The starting design is a nanobody of 113 residues, modeled against a site-specific recombinase from Methanosarcina, possibly just one domain of it. All structures and binding effects described here are computed, and none has been tested by experiment.

Target sequence: MYGKMIKYGSYDCTVGELPEKNFLNEFLLDCQIRNFSPRTIQSYKSHINYYLSSHPIQVSLGDLKEFLVHIRDEKGYAASTVENYFSSLSCFCDFLEWEGIIKENIIPKFRKRYIRYYKDPLPEERQLISLEQMKDLINSAGDLQIKTMFLIFAKTGIRRQELIDLDRSDVYPKQNMIILKNHHFKRSNRTVFYDDECAFYLEKWIKWRYNHRINKPALFLGVQGGRISRDTVYDITT

Starting nanobody sequence: QVQLQESGGGLVQPGGSLRLSCAASGTTLSSHSNGWYRQAPGKERELVASIFRSGSTNYAESVEGRFTISRDNVKNTLYLQMNSLKPEDTAMYYCRDYWHNSWGQGTQVTVSS

In silico complex, binder last:
């Protein structure tokens, strides 16, 4: 089915056929230097190779539109998978910009305009706050987060592990729904709907995250600023 | 008004060496990544070597160990040292400034006995 790719980025194959392998390999080495996990690096490699099989490293708006339509409409990928592809491409384009190969990474603006469920209010910044400041921030939100988690758990009946695994991108507030990822069977996500009480607290929690510039994928956070621990969820839900 | 001018090509016997130069004006090569490409008659243009803004280098498999890309930042000149040349290396060689997507006019390298 996908043995032959559409080649939009090959209008001038002799010029636009940059050795993407060389640039991708240098990007992956840079990721190793930045101490990224092997799993993350392999994901980047897979996503970026797929894009580059039919598009040039000089990424145009047209190239991004074609690729989005391809993976969303022709391949039928879920919204989270589409977002993962564009996240990987954005990291690659950041490297290309860093090395002076392209003038600007346009993918964050593209994501904001065409990939609706995610808005990043600022260019990606490192977390510049100390561990102590992060603990204080999470603690100040404690009652709101705990209430929101408890209501979702109690009223939707999802499993504790599913609650832990929720990302912000899994929540669809306009439809009062959550899409639960099936890590063992990617074809088989399930949808749960939540009531207006859950919606009220969930929207307050999402707004709190936005107002405090939380850019972590995890919907619910532990004191270290990452995904909430299993132990903490167990304590809340018993 | 970026201008890239290649020189140093010519006719050489197998096993010989050549050093290609690419003088740049209108751009500072060290501020960007640059590369050497080649095109044999009837074939697609292919990358030979890249030098990144960071100074890292990368080579096509067919030339690794034989060719060396370098940059003289004072002279604003990109180089390709080609050793152990083979008939397969016969091509028009081009330099490229990636940031401006600018190409030189090329210099011919012919490896023939």
């Amino acid at each position: 089915m996908y043995g032959k790719m559409i080649k939009y980025g090959s209008y001038d194959c002799t010029v636009g056929e940059l050795p993407e392998k060389n640039f991708l390999n240098e990007f992956l080495l840079d990721c190793q230097i930045r101490n990224f996990s092997p799993r993350t690096i392999q994901s980047y490699k897979s996503h970026i190779n797929y894009y580059l099989s039919s598009h040039p490293i000089q990424v145009s708006l047209g190239d991004l539109k074609e690729f989005l339509v391809h993976i969303r409409d022709e391949k039928g990928y879920a919204a989270s998978t589409v977002e993962n592809y564009f996240s990987s491409l954005s990291c690659f384009c950041d490297f290309l910009e860093w090395e002076g190969i392209i003038k600007e990474n346009i993918i964050p603006k593209f994501r904001k305009r065409y990939i609706r469920y995610y808005k990043d209010p600022l260019p990606e910044e490192r977390q510049l706050i100390s561990l102590e400041q992060m603990k204080d921030l999470i603690n100040s939100a404690g009652d709101l987060q705990i209430k929101t988690m408890f209501l979702i758990f109690a009223k939707t009946g999802i499993r504790r592990q599913e609650l832990i695994d929720l990302d912000r991108s899994d929540v669809y507030p306009k439809q009062n729904m959550i899409i639960l990822k099936n890590h063992h069977f990617k074809r088989s996500n399930r949808t749960v709907f939540y009531d207006d009480e859950c919606a009220f607290y969930l929207e307050k929690w999402i707004k709190w995250r936005y107002n405090h510039r939380i850019n972590k994928p995890a919907l619910f956070l532990g004191v270290q600023g990452g995904r909430i621990s299993r132990d903490t969820v167990y304590d809340i839900t018993t | 008004q970026v201008q890239l001018q290649e020189s140093g090509g010519g006719l050489v016997q197998p096993g010989g060496s050549l050093r290609l130069s690419c003088a740049a004006s209108g751009t500072t090569l060290s501020s960007h990544s640059n590369g050497w490409y080649r095109q044999a008659p009837g074939k697609e243009r292919e990358l030979v070597a890249s030098i990144f803004r960071s100074g890292s280098t990368n080579y096509a498999e067919s030339v690794e160990g034989r060719f060396t890309i370098s940059r003289d930042n004072v002279k604003n000149t990109l180089y390709l040292q080609m050793n152990s040349l083979k008939p397969e290396d016969t091509a028009m060689y081009y330099c490229r400034d990636y940031w401006h997507n600018s190409w030189g006019q090329g210099t011919q390298v012919t490896v023939s006995s």

Residues are numbered sequentially along each chain, without an antibody numbering scheme. The nanobody sits across the target's helical residues Glu26, Trp98 and Glu99 and the neighboring loops. In CDR2, Phe52 rests on target Phe23, Glu26, Glu99 and Ile101, while Arg53 and Ser54 hydrogen-bond to target Glu99 and Asn58 to target Glu26. Ser33 in CDR1 bonds to the backbone of that same Glu99. In CDR3, Tyr98 lies against target Phe23 and Ile101, and Trp99 against target Gly100, Ile102 and Lys103. Framework Leu47 meets target Asn22.

Each trial makes substitutions in the nanobody and is compared with the current lead, initially this design.

Problem: Should p.Trp99Arg be considered a predicted downgrade from the current lead?

Solution: Yes, a large one. The CDR3 tryptophan covers the target loop at Gly100, Ile102 and Lys103, and the arginine variant cannot be placed reliably. Giving up the broad ring may be costly in this particular sequence context, but the cause is uncertain.

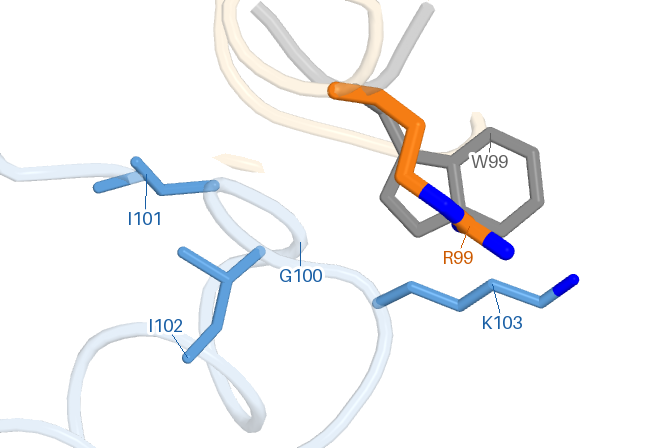
Close-up of p.Trp99Arg, with the old side chain in gray, the new one in orange, and target Gly100, Ile101, Ile102 and Lys103 in blue. These views use one predicted model apiece and draw its polar contacts as dashes; the text counts only contacts that most of the models share.

Problem: In which direction does p.His32Asn push predicted binding?

Solution: Nowhere; it is expected to stay about level. Histidine and asparagine at this CDR1 position both only graze target Glu99 and Gly100, so there is probably little to gain or lose. The current lead stands.

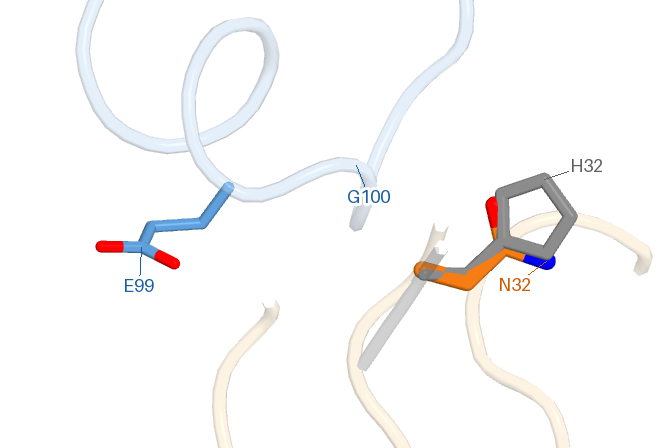
Close-up of p.His32Asn with target Glu99 and Gly100.

Problem: Indicate whether p.Asn58His raises, lowers or preserves modeled binding.

Solution: The prediction is that it lowers it. Asn58 in CDR2 leans on target Asn22 and hydrogen-bonds to target Glu26, whereas the histidine variant has no dependable pose. A bulkier ring may be unable to reproduce the amide's bonding geometry.

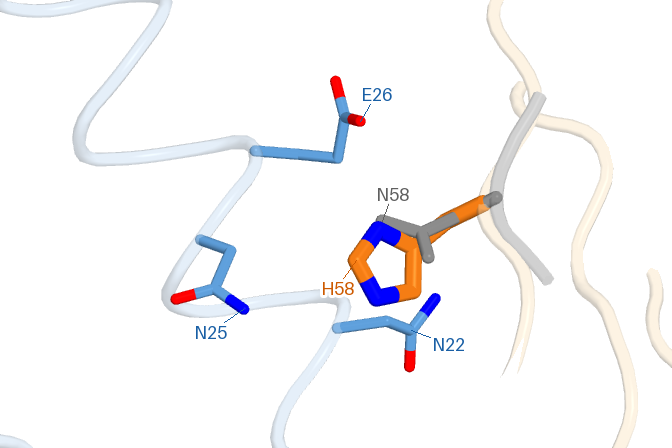
Close-up of p.Asn58His with target Asn22, Asn25 and Glu26.

Problem: Which direction does computed binding move with p.Phe52Leu + p.Tyr59Phe?

Solution: Upward, making this the current lead. In CDR2, Leu52 keeps the phenylalanine's contacts with target Phe23, Glu26 and Glu99 but lets go of Ile101. Position 59 has no lasting target contact with either ring. Leucine may fit the site more comfortably while staying hydrophobic, but the contacts do not explain the gain, and neither substitution can be credited alone.

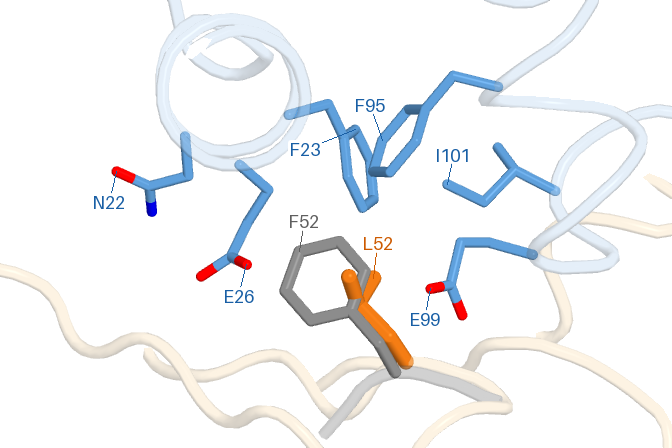
Close-up of p.Phe52Leu with target Asn22, Phe23, Glu26, Phe95, Glu99 and Ile101.

Problem: Which direction does predicted affinity move with p.His32Tyr + p.Ser33Asn + p.Tyr98Ser?

Solution: Sharply downward, and no trustworthy pose emerges. His32 is peripheral, but Ser33 bonds to the backbone of target Glu99 and Gly100 and touches Ile101. Nanobody Tyr98 covers target Phe23 and Ile101, and its backbone bonds to target Gln58. Serine could leave that hydrophobic patch bare, and the larger CDR1 residues could crowd the loop; these effects cannot be separated.

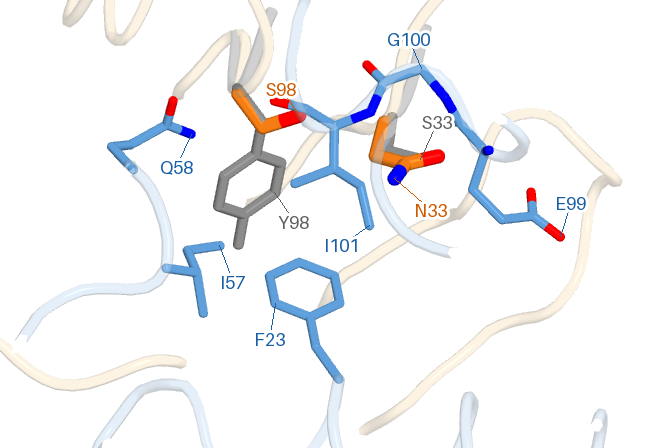
Close-up of p.Tyr98Ser and p.Ser33Asn, overlaid on the earlier pose, with target Phe23, Ile57, Gln58, Glu99, Gly100 and Ile101.

Problem: Is p.Arg53Lys + p.Asn58Gly a predicted downgrade from the current lead?

Solution: Yes, a downgrade, and the pose shifts. Lys53 stays against target Glu99 and keeps a backbone bond to it, but lacks the arginine's bond to the backbone of target Trp98. Gly58 only brushes target Asn22 and Glu26, with no side chain to bond to the glutamate. That loss is a plausible cause, given the histidine result, though both CDR2 positions change together.

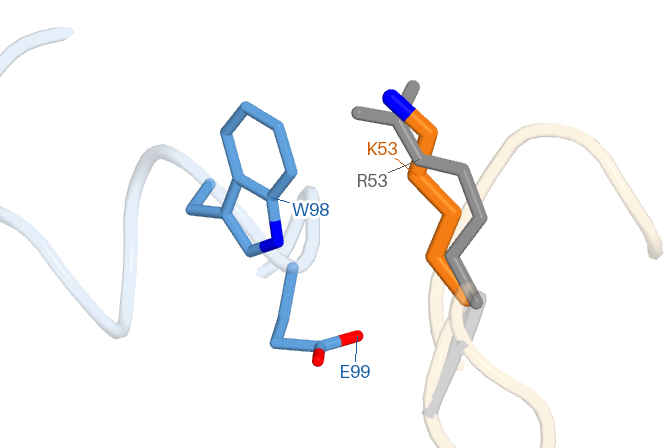
Close-up of p.Arg53Lys with target Trp98 and Glu99, the earlier nanobody overlaid on the new pose.

Problem: In which direction does p.Asn58Asp + p.Arg96Lys + p.Asn101Asp push modeled binding?

Solution: Far downward, with no settled placement. In the current lead, Asn58 bonds to target Glu26, while in CDR3 Arg96 forms a salt bridge with target Glu20 and Asn101 rests on target Gln58. Aspartate at 58 replaces a hydrogen-bond donor with a negative charge facing a glutamate. Repulsion is a reasonable inference, although the CDR3 substitutions may contribute.

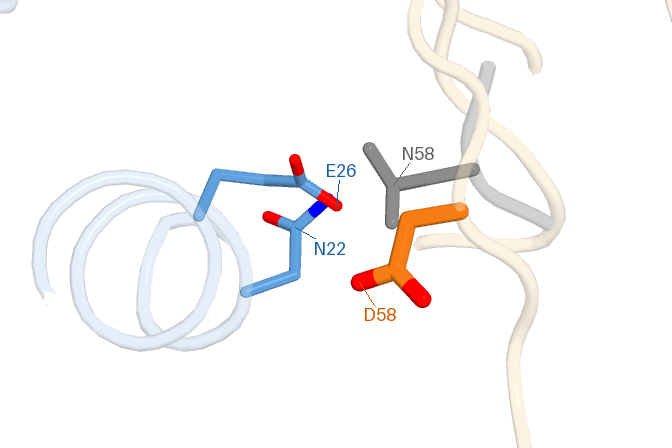
Close-up of p.Asn58Asp with target Asn22 and Glu26.

Problem: Indicate whether p.Leu52Tyr + p.Arg53Lys raises, lowers or preserves predicted binding.

Solution: It is expected to lower it greatly, and the model finds no convincing pose. Leu52 nestles among target Phe23, Glu26 and Glu99, and Arg53 bonds to target Trp98 and Glu99. Phenylalanine fits at 52 in the starting design, so tyrosine's added hydroxyl may be the difficulty. The lysine's share is unknown.

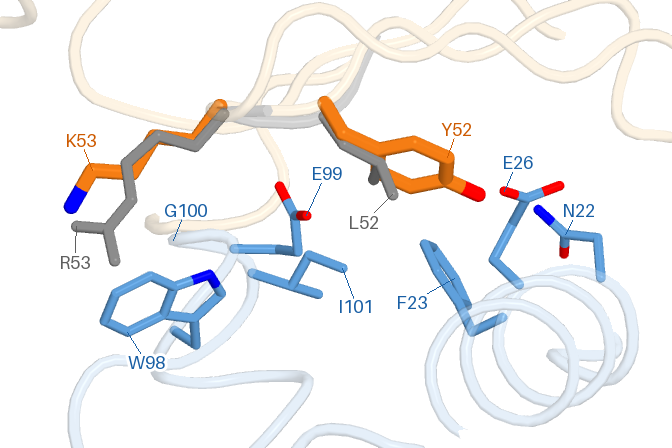
Close-up of p.Leu52Tyr and p.Arg53Lys with target Asn22, Phe23, Glu26, Trp98, Glu99, Gly100 and Ile101.

Problem: Which direction does computed binding move with p.Ser33Ala?

Solution: Upward, and the variant becomes the current lead. Alanine gives up the serine's hydrogen bond to the backbone of target Glu99, but keeps the main-chain bond with target Gly100 and the contact with Ile101. Elsewhere, nanobody Tyr37 reaches target Pro19, Leu52 meets target Ile101, and Arg53 adds a main-chain bond with target Glu99. A small nonpolar group apparently suits the isoleucine and lets neighboring residues settle in, outweighing the lost bond.

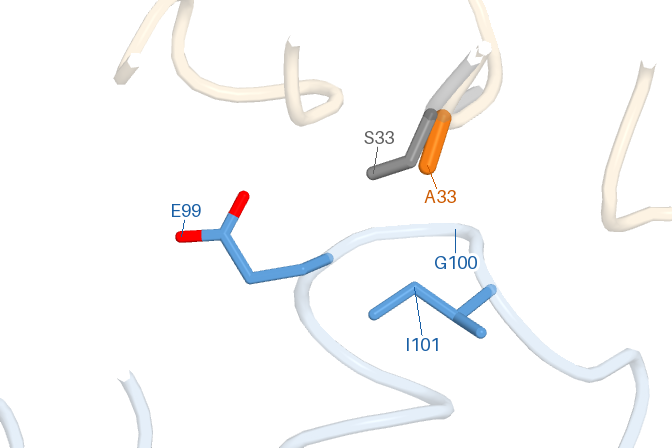
Close-up of p.Ser33Ala with target Glu99, Gly100 and Ile101.

Problem: Which direction does predicted affinity move with p.His32Asn + p.Leu52Lys + p.Tyr98Gln?

Solution: Steeply downward, leaving the pose unresolved. The peripheral p.His32Asn made little difference alone, so suspicion falls on the others. Nanobody Leu52 and Tyr98 both cover target Phe23 and Ile101, a greasy surface that probably gains little from a charged lysine or a polar glutamine.

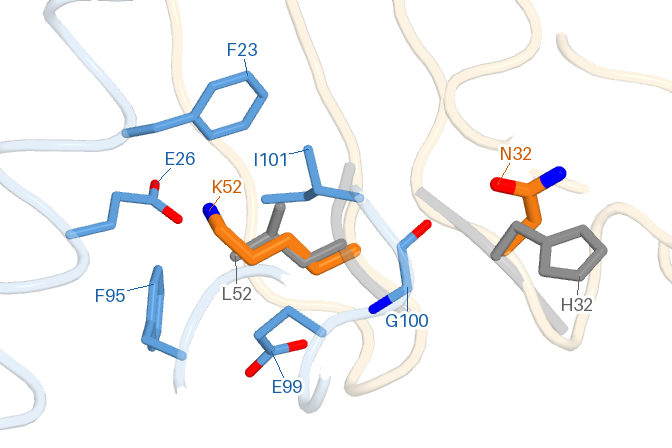
Close-up of p.Leu52Lys and p.His32Asn, overlaid on the earlier pose, with target Phe23, Glu26, Phe95, Glu99, Gly100 and Ile101.

Problem: Should p.Ser54Asn + p.Tyr98Asp count as a predicted downgrade from the current lead?

Solution: Yes, a severe one, without a credible pose. Ser54 in CDR2 bonds to target Glu99 through both side chain and backbone, an arrangement the longer asparagine may disturb. Aspartate at nanobody position 98 would put a charge where a ring covers target Phe23 and Ile101. Either could be responsible.

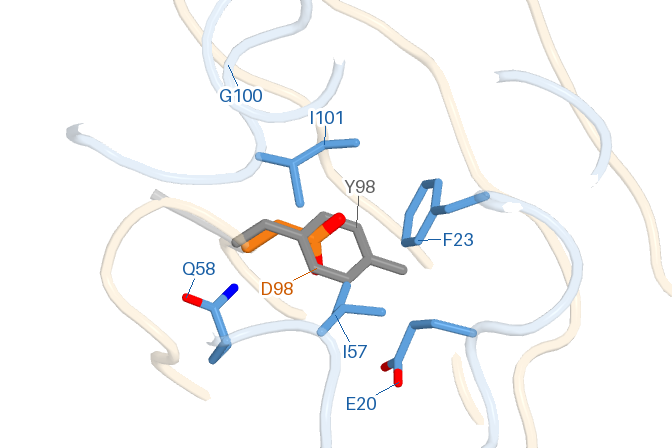
Close-up of p.Tyr98Asp, overlaid on the earlier pose, with target Glu20, Phe23, Ile57, Gln58, Gly100 and Ile101.

Problem: In which direction does p.Arg53Ile + p.Tyr98Arg push modeled binding?

Solution: Strongly downward, and the placement is again unreliable. Arg53 now bonds to the backbone of target Glu97 and Trp98 and lies along Glu99; isoleucine offers neither side-chain donors nor a complementary charge. Arginine at nanobody position 98 removes the ring from target Phe23 and Ile101. Every tested replacement of that tyrosine accompanies a large predicted loss, although none is tested alone.

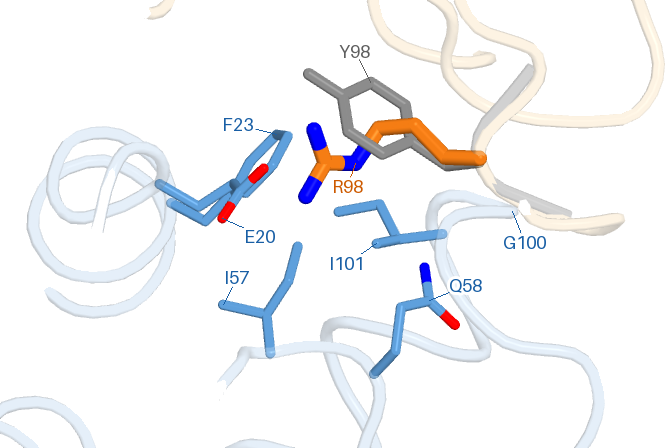
Close-up of p.Tyr98Arg, overlaid on the earlier pose, with target Glu20, Phe23, Ile57, Gln58, Gly100 and Ile101.

Problem: Indicate whether p.Arg53Lys + p.Trp99Arg + p.His100Asn raises, lowers or preserves predicted binding.

Solution: It is predicted to raise it, and this variant takes over as the current lead. Lys53 keeps its hold on target Glu99 but drops the bonds to target Glu97 and Trp98. In CDR3, Arg99 retains only target Lys103 from the tryptophan's footprint, and Asn100 skims that lysine as the histidine did. Nanobody Tyr37 leaves target Pro19. These shrinking contacts do not account for the gain. Since p.Trp99Arg alone fares badly in the starting design, its effect appears to depend on the surrounding sequence.

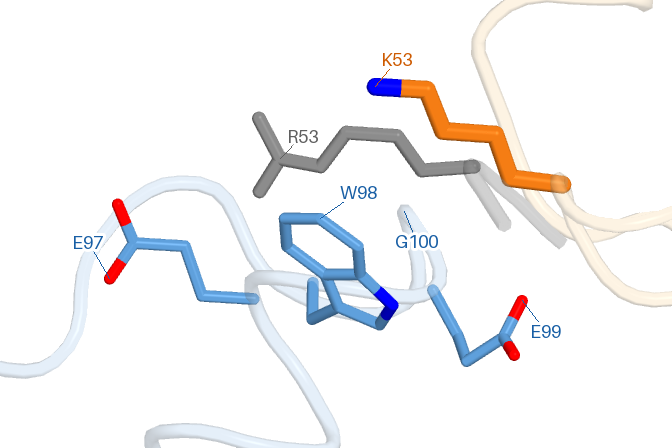
Close-up of p.Arg53Lys with target Glu97, Trp98, Glu99 and Gly100.

Problem: Which direction does computed binding move with p.Ser50Met + p.Arg96Leu + p.Asn100Trp?

Solution: A long way downward. Ser50 in CDR2 and Asn100 in CDR3 scarcely reach the target, whereas Met50 presses on target Asn22 and Phe23, and Trp100 on target Lys103. Leu96 loses the arginine's light contact with target Glu20, Lys21 and Gln58. The pose shifts, separating nanobody Leu47 from target Lys21 and Leu52 from target Phe23. The added bulk may be displacing more useful packing.

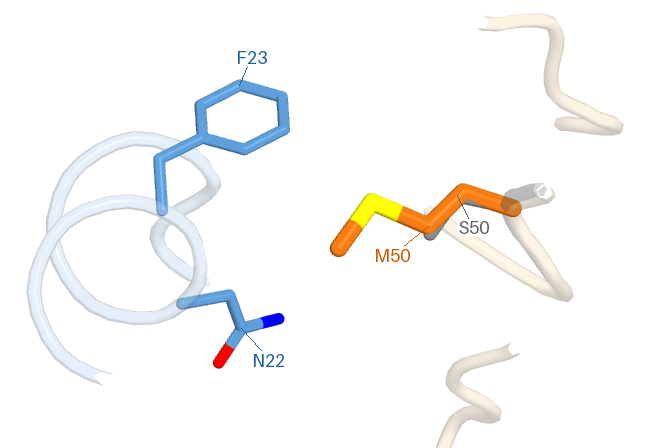
Close-up of p.Ser50Met with target Asn22 and Phe23, the earlier nanobody overlaid on the new pose.

Problem: Which direction does predicted affinity move with p.Ser54Arg?

Solution: Downward. Arg54 keeps the backbone bond to target Glu99, lies against target Trp98 and Glu99, and bonds to the backbone of that tryptophan. However, the serine's side-chain bond to Glu99 disappears. Nanobody Ser56 gains a bond to target Glu26, while Leu47 loses target Lys21. A short, well-placed hydroxyl seems to serve this glutamate better than a long side chain of opposite charge.

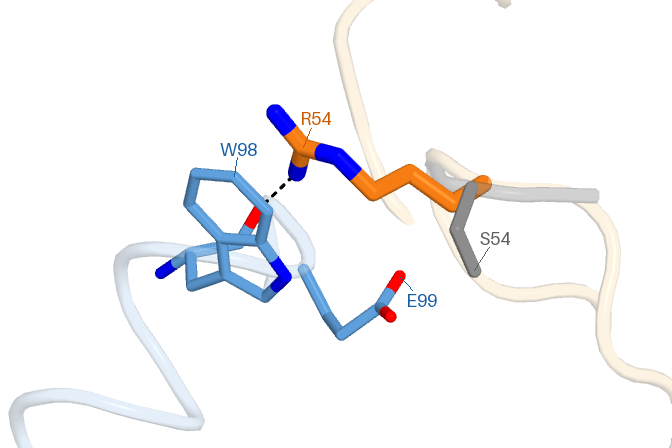
Close-up of p.Ser54Arg with target Trp98 and Glu99.

The best design overall carries p.Ser33Ala + p.Phe52Leu + p.Arg53Lys + p.Tyr59Phe + p.Trp99Arg + p.His100Asn. Its predicted binding is far better than the starting design's, and its modeled interface is of moderate confidence.

Final nanobody sequence: QVQLQESGGGLVQPGGSLRLSCAASGTTLSSHANGWYRQAPGKERELVASILKSGSTNFAESVEGRFTISRDNVKNTLYLQMNSLKPEDTAMYYCRDYRNNSWGQGTQVTVSS

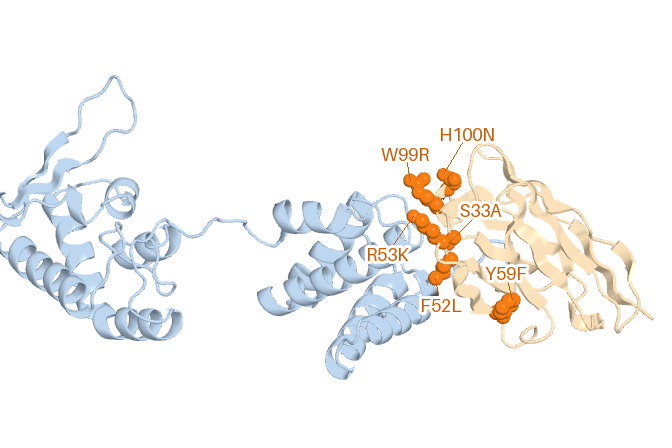
The whole final complex, with the target in pale blue, the nanobody in pale orange, and side chains that differ from the start as orange spheres.

For this target, the predictions favor hydrophobic cover over its Phe23 and Ile101. The nanobody supplies it with leucine at 52 and tyrosine at 98, helped by a small alanine against Ile101 at 33. They also favor compact hydrogen-bond donors for the target's glutamates: serine at 54 for Glu99 and asparagine at 58 for Glu26. At 53, a long basic residue lies along target Glu99, and both arginine and lysine appear in leads. At the rim, framework Arg45 and Trp103 rest on target Leu18, and Leu47 on target Lys21, while arginine at nanobody position 99 is favored only in combination.

The predictions disfavor polar or charged replacements at nanobody positions 52 and 98, an acid facing target Glu26, and added bulk at 50, 54 or 58. Most of these warnings come from combined substitutions and remain inferences. Preserving the central fit appears to matter more than adding contacts around it.